# Mutations in a minibinder against a Streptomyces NUDIX hydrolase

This site on a Streptomyces NUDIX hydrolase poses a mixed chemical problem: an exposed tryptophan and nearby aliphatic side chains lie among acidic and basic residues. A binder must cover nonpolar surface without stranding the neighboring charges. All structures and effects on binding described here are computed, not measured.

Target sequence: MWDGGSRTVLNGIGVHLHLEDAEGRVLLGLRHPDSKYAGDTWHYLAGRCEQESALTCLVREAWEEAGLVLDPADVELAHVVHVVDAPGRLPLMQLVFRARRWQGTPEIREPDKCLTWQWWPRHELPDRIVSYTRTAITAISEGRAYSQLGW

Starting 93-residue binder: MSEERLERALKNPLLREKHEKMQRVLEAVPEEERERYARHFEAMMQHHFDQYQRALREGREELAAKYRRRIRRFIADLDRLEEKLKAERAARQ

Folding the sequences together gives this model.
């Protein structure tokens, strides 16, 4: 019987892309209304890790969702949000990576999941935004490395 | 990727097609951006190659089909990117 890990809880890994344009605006996508989680709500370009590193996941999701080309060398970890979405759910480590450079203009490649991409002034974020996305944007502007939500 | 690992991968027709199209895209990219695109492709190659080849070795047909579909989509996206890059180059001349 495996008992050494009965108190240890697995965490899922989510990756999120924080891009700022020349005006300091942040790229957000509008989730399709039919999404089971946070439909009709603005969020980062994001994905969950498969059998891959977090950086590979980020590069893959940026391409698959928006057609963006990322060089891993231009990417750095900017913030982590440790999240529990609901009582009894396994926690998530939401890794937020900042890219100082990218190639391409955001495309809507998964229209059944994302309706549009928009650049938002960081001081005029939409009211309907995923809570840990808002938390991360604020924390990055303040130079903080870590946040918690839902604990 | 080592030369030996690349040679092995290129024996698979789908992976050969993917590799050849990535090379065509790199030729279309402005020289000053070529290394950044190459590193992007290398990161994506690692996931697709490793997982697809593993699924084939282990006889996991459903999983292999999943990765085959993702690789084919990637190839189609590369075709569109190549056309975009060539059009941008032509417009500057």
């Amino acid at each position: 019987m495996w008992d050494g890990g009965s108190r240890t809880v697995l965490n899922g890994i989510g990756v999120h892309l924080h891009l700022e344009d020349a005006e300091g605006r942040v790229l957000l996508g509008l989730r399709h209304p039919d999404s089971k989680y946070a439909g009709d709500t603005w969020h980062y370009l994001a994905g969950r890790c498969e059998q891959e590193s977090a950086l590979t996941c980020l590069v893959r999701e940026a391409w698959e969702e928006a057609g963006l080309v990322l060089d891993p060398a231009d990417v750095e970890l900017a913030h982590v949000v440790h999240v529990v979405d609901a009582p009894g759910r396994l926690p998530l480590m939401q890794l937020v990576f900042r890219a100082r450079r990218w190639q391409g203009t955001p495309e809507i490649r998964e229209p059944d999941k994302c309706l549009t991409w928009q650049w938002w002034p960081r001081h005029e974020l939409p009211d309907r935004i995923v809570s840990y996305t808002r938390t991360a944007i604020t924390a990055i502007s303040e130079g903080r490395a870590y946040s918690q939500l839902g604990w | 990727m080592s030369e030996e690992r690349l040679e092995r991968a290129l024996k698979n027709p789908l992976l050969r097609e993917k590799h050849e199209k990535m090379q065509r895209v790199l030729e279309a990219v402005p020289e000053e951006e070529r290394e950044r695109y190459a590193r992007h492709f290398e990161a994506m190659m690692q996931h697709h190659f490793d997982q697809y080849q593993r699924a084939l070795r282990e006889g996991r047909e459903e999983l292999a089909a999943k990765y085959r579909r993702r690789i084919r989509r990637f190839i189609a996206d590369l075709d569109r990117l190549e056309e975009k890059l060539k059009a941008e180059r032509a417009a500057r001349q």

The binder meets the target through helix 3 and helix 4. Each step mutates the reference, meaning the best design so far. Mutated residues always belong to the binder, and their partners are identified as the target's.

Step 1. Methionine 44 to leucine is paired with glutamine 51 to arginine. Met44 rests on target Val59, Arg60 and Trp63, while binder Gln51 grazes the target's own Gln51. I'd call the pair neutral for predicted binding, and the reference stays. Leu44 loses Trp63, and Arg51 hydrogen-bonds to the backbone of target Gln51, so a loss and a gain may cancel.

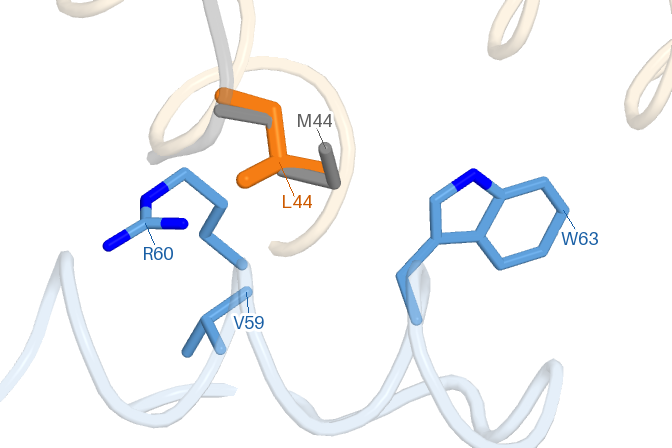
Methionine 44 to leucine beside target Val59, Arg60 and Trp63, with the old side chain gray, the new one orange and target residues blue. The close-ups each come from a single predicted structure, whose polar contacts are dashed; the description keeps to bonds found in a majority of the models.

Step 2. Arginine 36 to lysine accompanies aspartate 77 to methionine. Arg36 lies against target Asp71 and the like-charged Arg101; Asp77 touches target Trp63 and forms a salt bridge with Arg109. The pair is likely a major setback and is discarded. The variant cannot be placed reliably, leaving its contacts unknown. Since lysine preserves charge, removing the Asp77 carboxylate is the more plausible cause.

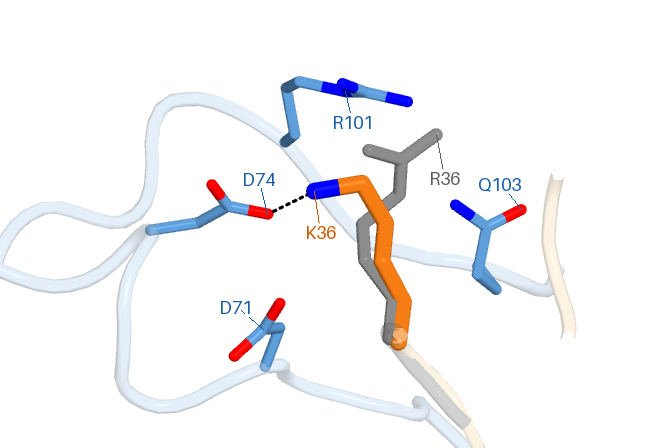
Arginine 36 to lysine near target Asp71, Asp74, Arg101 and Gln103.

Step 3. Arginine 70 to serine comes with aspartate 77 to phenylalanine. Arg70 forms salt bridges with target Glu50 and Glu64, and Asp77 with target Arg109. The prediction: a far worse binder, which is not kept. No dependable binding mode emerges. Both mutations strip complementary charge from helix 4, and either could be responsible.

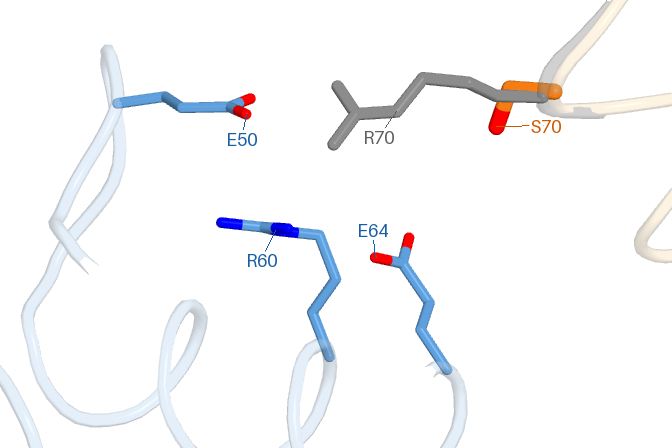
Arginine 70 to serine, overlaid on the reference pose, with target Glu50, Arg60 and Glu64.

Step 4. Arginine 36 to glutamate is combined with arginine 54 to lysine. Arg36 contacts target Asp71 and Arg101, whereas Arg54 only brushes target Gln51. Against the reference, predicted binding is about a tie, so nothing is carried forward. Glu36 hydrogen-bonds to target Gln103 as binder Glu33 loses that bond, and Lys54 finds no lasting partner. Leaving like-charged Arg101 only to approach like-charged target Asp74 may be an even trade.

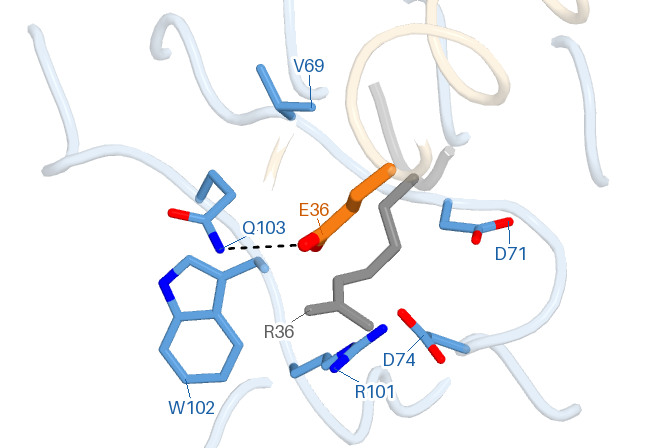
Arginine 36 to glutamate among target Asp71, Asp74, Arg101 and Gln103.

Step 5. This step introduces alanine 43 to proline and histidine 47 to asparagine. Ala43 barely reaches target Thr56, Val59 and Pro72; His47 touches target Thr56 and hydrogen-bonds to Glu52. In this variant, modelled binding is stronger, and it becomes the reference. Pro43 settles against Thr56, Asn47 bonds to the backbone of target Gln51, and binder Arg73 to that of target Glu64. Fuller packing at 43 may help despite proline's usual strain on a helix, but neither mutation is tested alone.

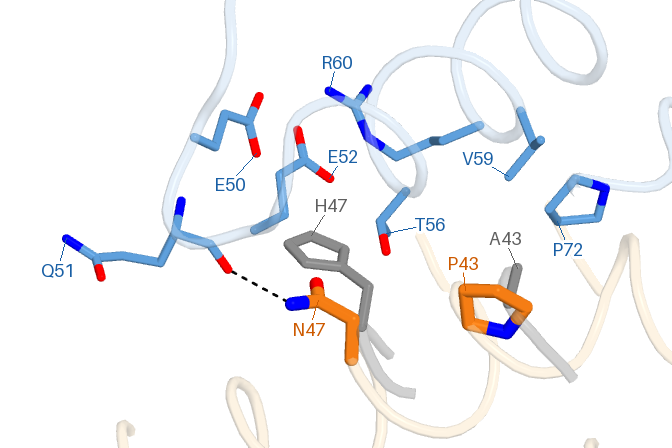
Histidine 47 to asparagine and alanine 43 to proline, with target Gln51, Glu52, Thr56, Val59 and Pro72.

Step 6. Glutamate 62 to aspartate shortens a helix 4 side chain that has no persistent target contact. I'd call it neutral for computed binding, and it is not retained. Asp62 also stays clear of the target, which probably explains the indifference.

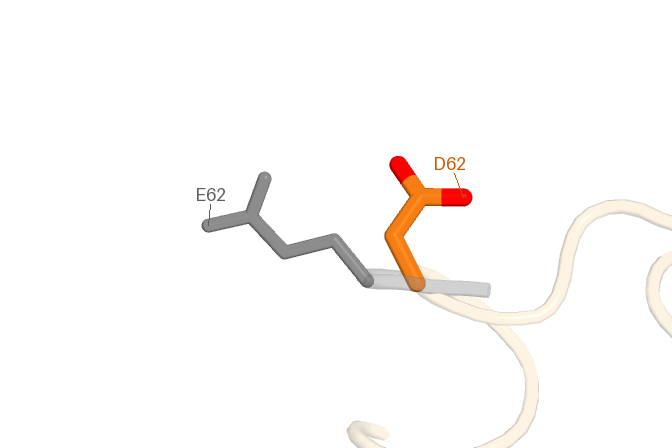
Glutamate 62 to aspartate, with no target residue close enough to draw.

Step 7. Asparagine 47 to lysine joins lysine 84 to tyrosine. Asn47 bonds to the backbone of target Gln51, and Lys84 forms a salt bridge with target Glu107. The combination is likely a severe setback and is dropped. Its placement is too uncertain to assign contacts. Tyrosine cannot maintain the salt bridge, and Lys47 might be repelled by target Arg60.

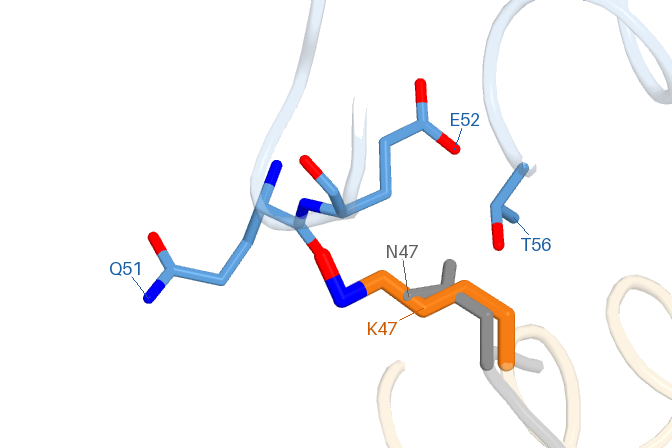
Asparagine 47 to lysine near target Gln51, Glu52 and Thr56.

Step 8. Arginine 39 to glutamate is made with histidine 40 to leucine. Arg39 forms a salt bridge with target Asp71; His40 lies on target Val59 and Val69 and bonds to the Leu70 backbone. The computed result: a much worse binder, also set aside. Glu39 disengages, and Leu40 touches Val69 and Asp71 but loses Val59 and the hydrogen bond. Neighboring contacts rearrange too, suggesting that repulsion from Asp71, a poor leucine fit, or both displace helix 3.

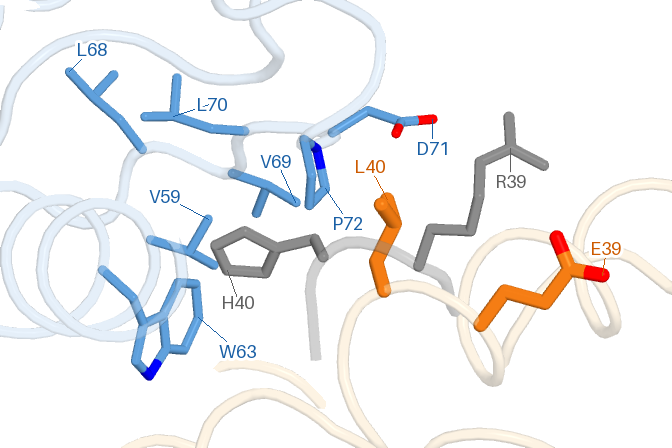
Histidine 40 to leucine and arginine 39 to glutamate, with target Val59, Trp63, Val69, Leu70 and Asp71.

Step 9. Tyrosine 37 to methionine is coupled to lysine 84 to isoleucine. Tyr37 covers target Val69 and Gln103, and Lys84 pairs with target Glu107. In predicted binding, the advantage goes to the reference, which stays. Met37 keeps only Val69, and Ile84 has no stable partner. Either the lost aromatic surface or the lost salt bridge could account for the decline.

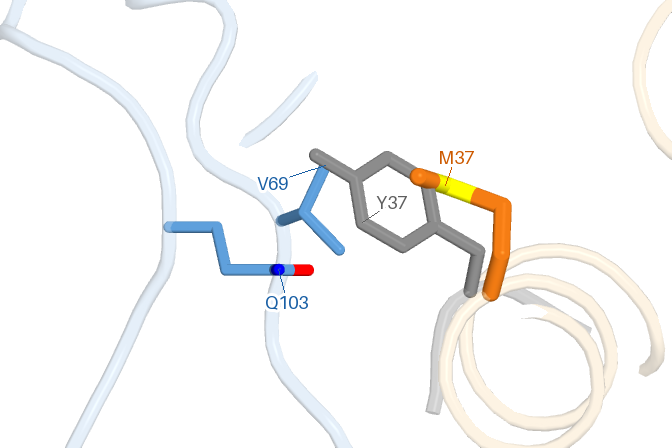
Tyrosine 37 to methionine beside target Val69 and Gln103.

Step 10. The mutations are arginine 39 to histidine and arginine 70 to tyrosine. Arg39 pairs with target Asp71, and Arg70 with target Glu50 and Glu64. This variant's modelled binding is far weaker than the reference's, so it is rejected. His39 hydrogen-bonds to Asp71 and Tyr70 to Glu50, but the Glu64 pairing disappears, as does a salt bridge from binder Lys66 to Glu50. Neutral hydrogen bonds may compensate this acidic surface poorly.

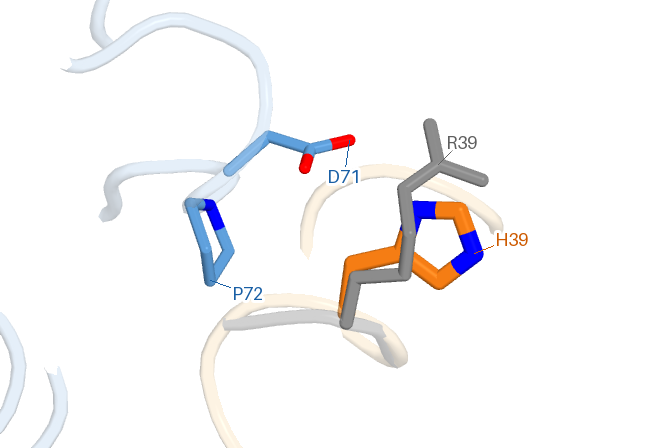
Arginine 39 to histidine next to target Asp71 and Pro72.

Step 11. Histidine 40 to phenylalanine accompanies asparagine 47 to leucine. His40 touches target Val59, Val69 and Leu70, and the two old residues bond to the target backbone at Leu70 and Gln51, respectively. I'd call the pair a winner for predicted binding, and it becomes the reference. Both hydrogen bonds go, but Phe40 adds target Trp63, Leu47 lies across target Glu52, Thr56 and Arg60, and binder Leu78 reaches Trp63. Nonpolar burial apparently outweighs the lost bonds, though the credit cannot be divided. The flat ring may suit this patch better than the leucine of step 8.

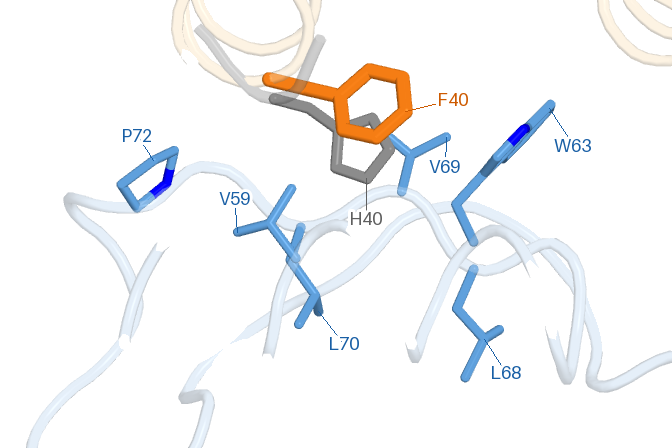
Histidine 40 to phenylalanine among target Val59, Trp63, Val69 and Leu70.

Step 12. Arginine 39 to asparagine is paired with methionine 44 to glutamate. Arg39 forms its salt bridge with target Asp71, and Met44 rests on target Val59 and Arg60. The pair is likely a wash and is not adopted. Asn39 hydrogen-bonds to Asp71, while Glu44 merely skims Arg60. A neutral donor thus seems adequate at 39, which points toward position 70 as the liability in step 10.

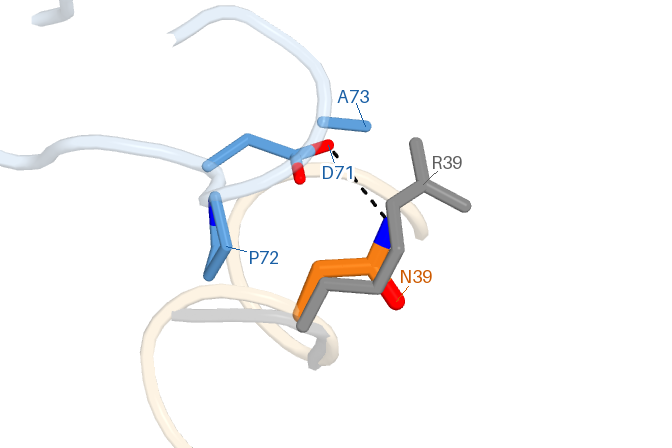
Arginine 39 to asparagine beside target Asp71, Pro72 and Ala73.

Step 13. Arginine 70 to glutamine comes with arginine 73 to proline. Arg70 touches target Arg60 and bridges Glu50 and Glu64; Arg73 bonds to the backbone of target Arg109. The prediction: a far worse binder, leaving the reference in place. Gln70 hardly reaches its partners, Pro73 makes no steady contact, and binder Asp77 and Leu78 lose packing. Missing salt bridges and a proline distortion of helix 4 are both plausible causes.

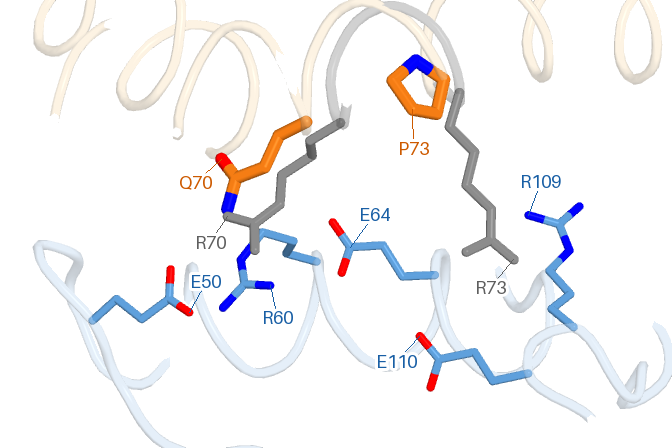
Arginine 70 to glutamine and arginine 73 to proline, with target Glu50, Arg60, Glu64 and Arg109.

Step 14. Proline 43 to valine alters a residue that touches only target Thr56. In computed binding, the advantage goes to the variant, which becomes the reference. Val43 contacts target Thr56, Val59 and Pro72, although binder Glu33 and Phe40 each give up an interaction. The gain belongs to this single mutation, probably because its branched side chain fills a nonpolar hollow and it restores the helix's backbone NH.

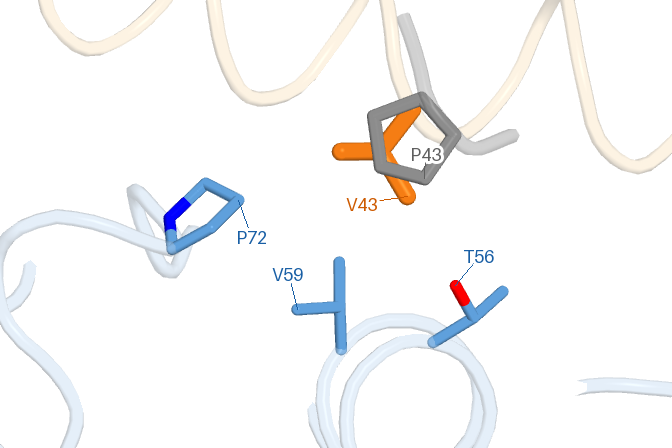
Proline 43 to valine against target Thr56, Val59 and Pro72.

Step 15. Glutamine 51 to tyrosine is combined with aspartate 77 to isoleucine. Binder Gln51 hydrogen-bonds to target Glu50, and Asp77 touches target Trp63 and pairs with Arg109. In this variant, predicted binding is much weaker, and the reference is retained. Tyr51 bonds to the backbone of target Gln51 and Glu52, while binder Lys66 loses its salt bridge to Glu50. Ile77 still touches Trp63 and Arg109 but carries no charge, suggesting that packing cannot replace that ion pair.

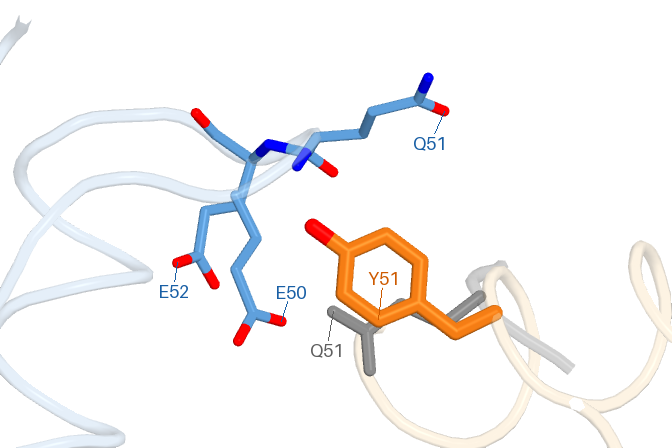
Glutamine 51 to tyrosine near target Glu50, Gln51 and Glu52.

The best design is that of step 14, with a confidently modelled interface and predicted binding far better than at the start. It carries Phe40, Val43 and Leu47; the proline and asparagine of step 5 are both superseded.

Final sequence: MSEERLERALKNPLLREKHEKMQRVLEAVPEEERERYARFFEVMMQLHFDQYQRALREGREELAAKYRRRIRRFIADLDRLEEKLKAERAARQ

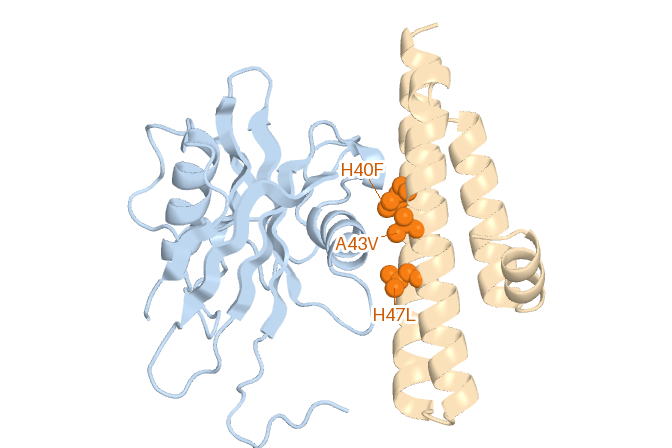
The final complex, with the target pale blue, the binder pale orange and side chains that differ from the start as orange spheres.

The predictions favor a nonpolar center flanked by matched charges. On helix 3, they favor an aromatic ring at 40 over target Val59, Trp63 and Val69, a small branched side chain at 43, and an aliphatic one at 47 against target Thr56 and Arg60. On helix 4, binder Phe74, Leu78 and Leu81 complete the cover of Trp63.

Around this center, the predictions favor Arg70 facing target Glu50 and Glu64, and Asp77 facing target Arg109. Every variant that removes either charge fares far worse, though always with a second mutation. Weaker evidence supports keeping binder Tyr37 and Lys84. Binder positions 36, 44, 54 and 62 tolerate some substitutions, and position 39 accepts arginine or asparagine opposite target Asp71. The changes to avoid appear to be an acid at 39, proline at 73, and uncharged residues at 70 or 77.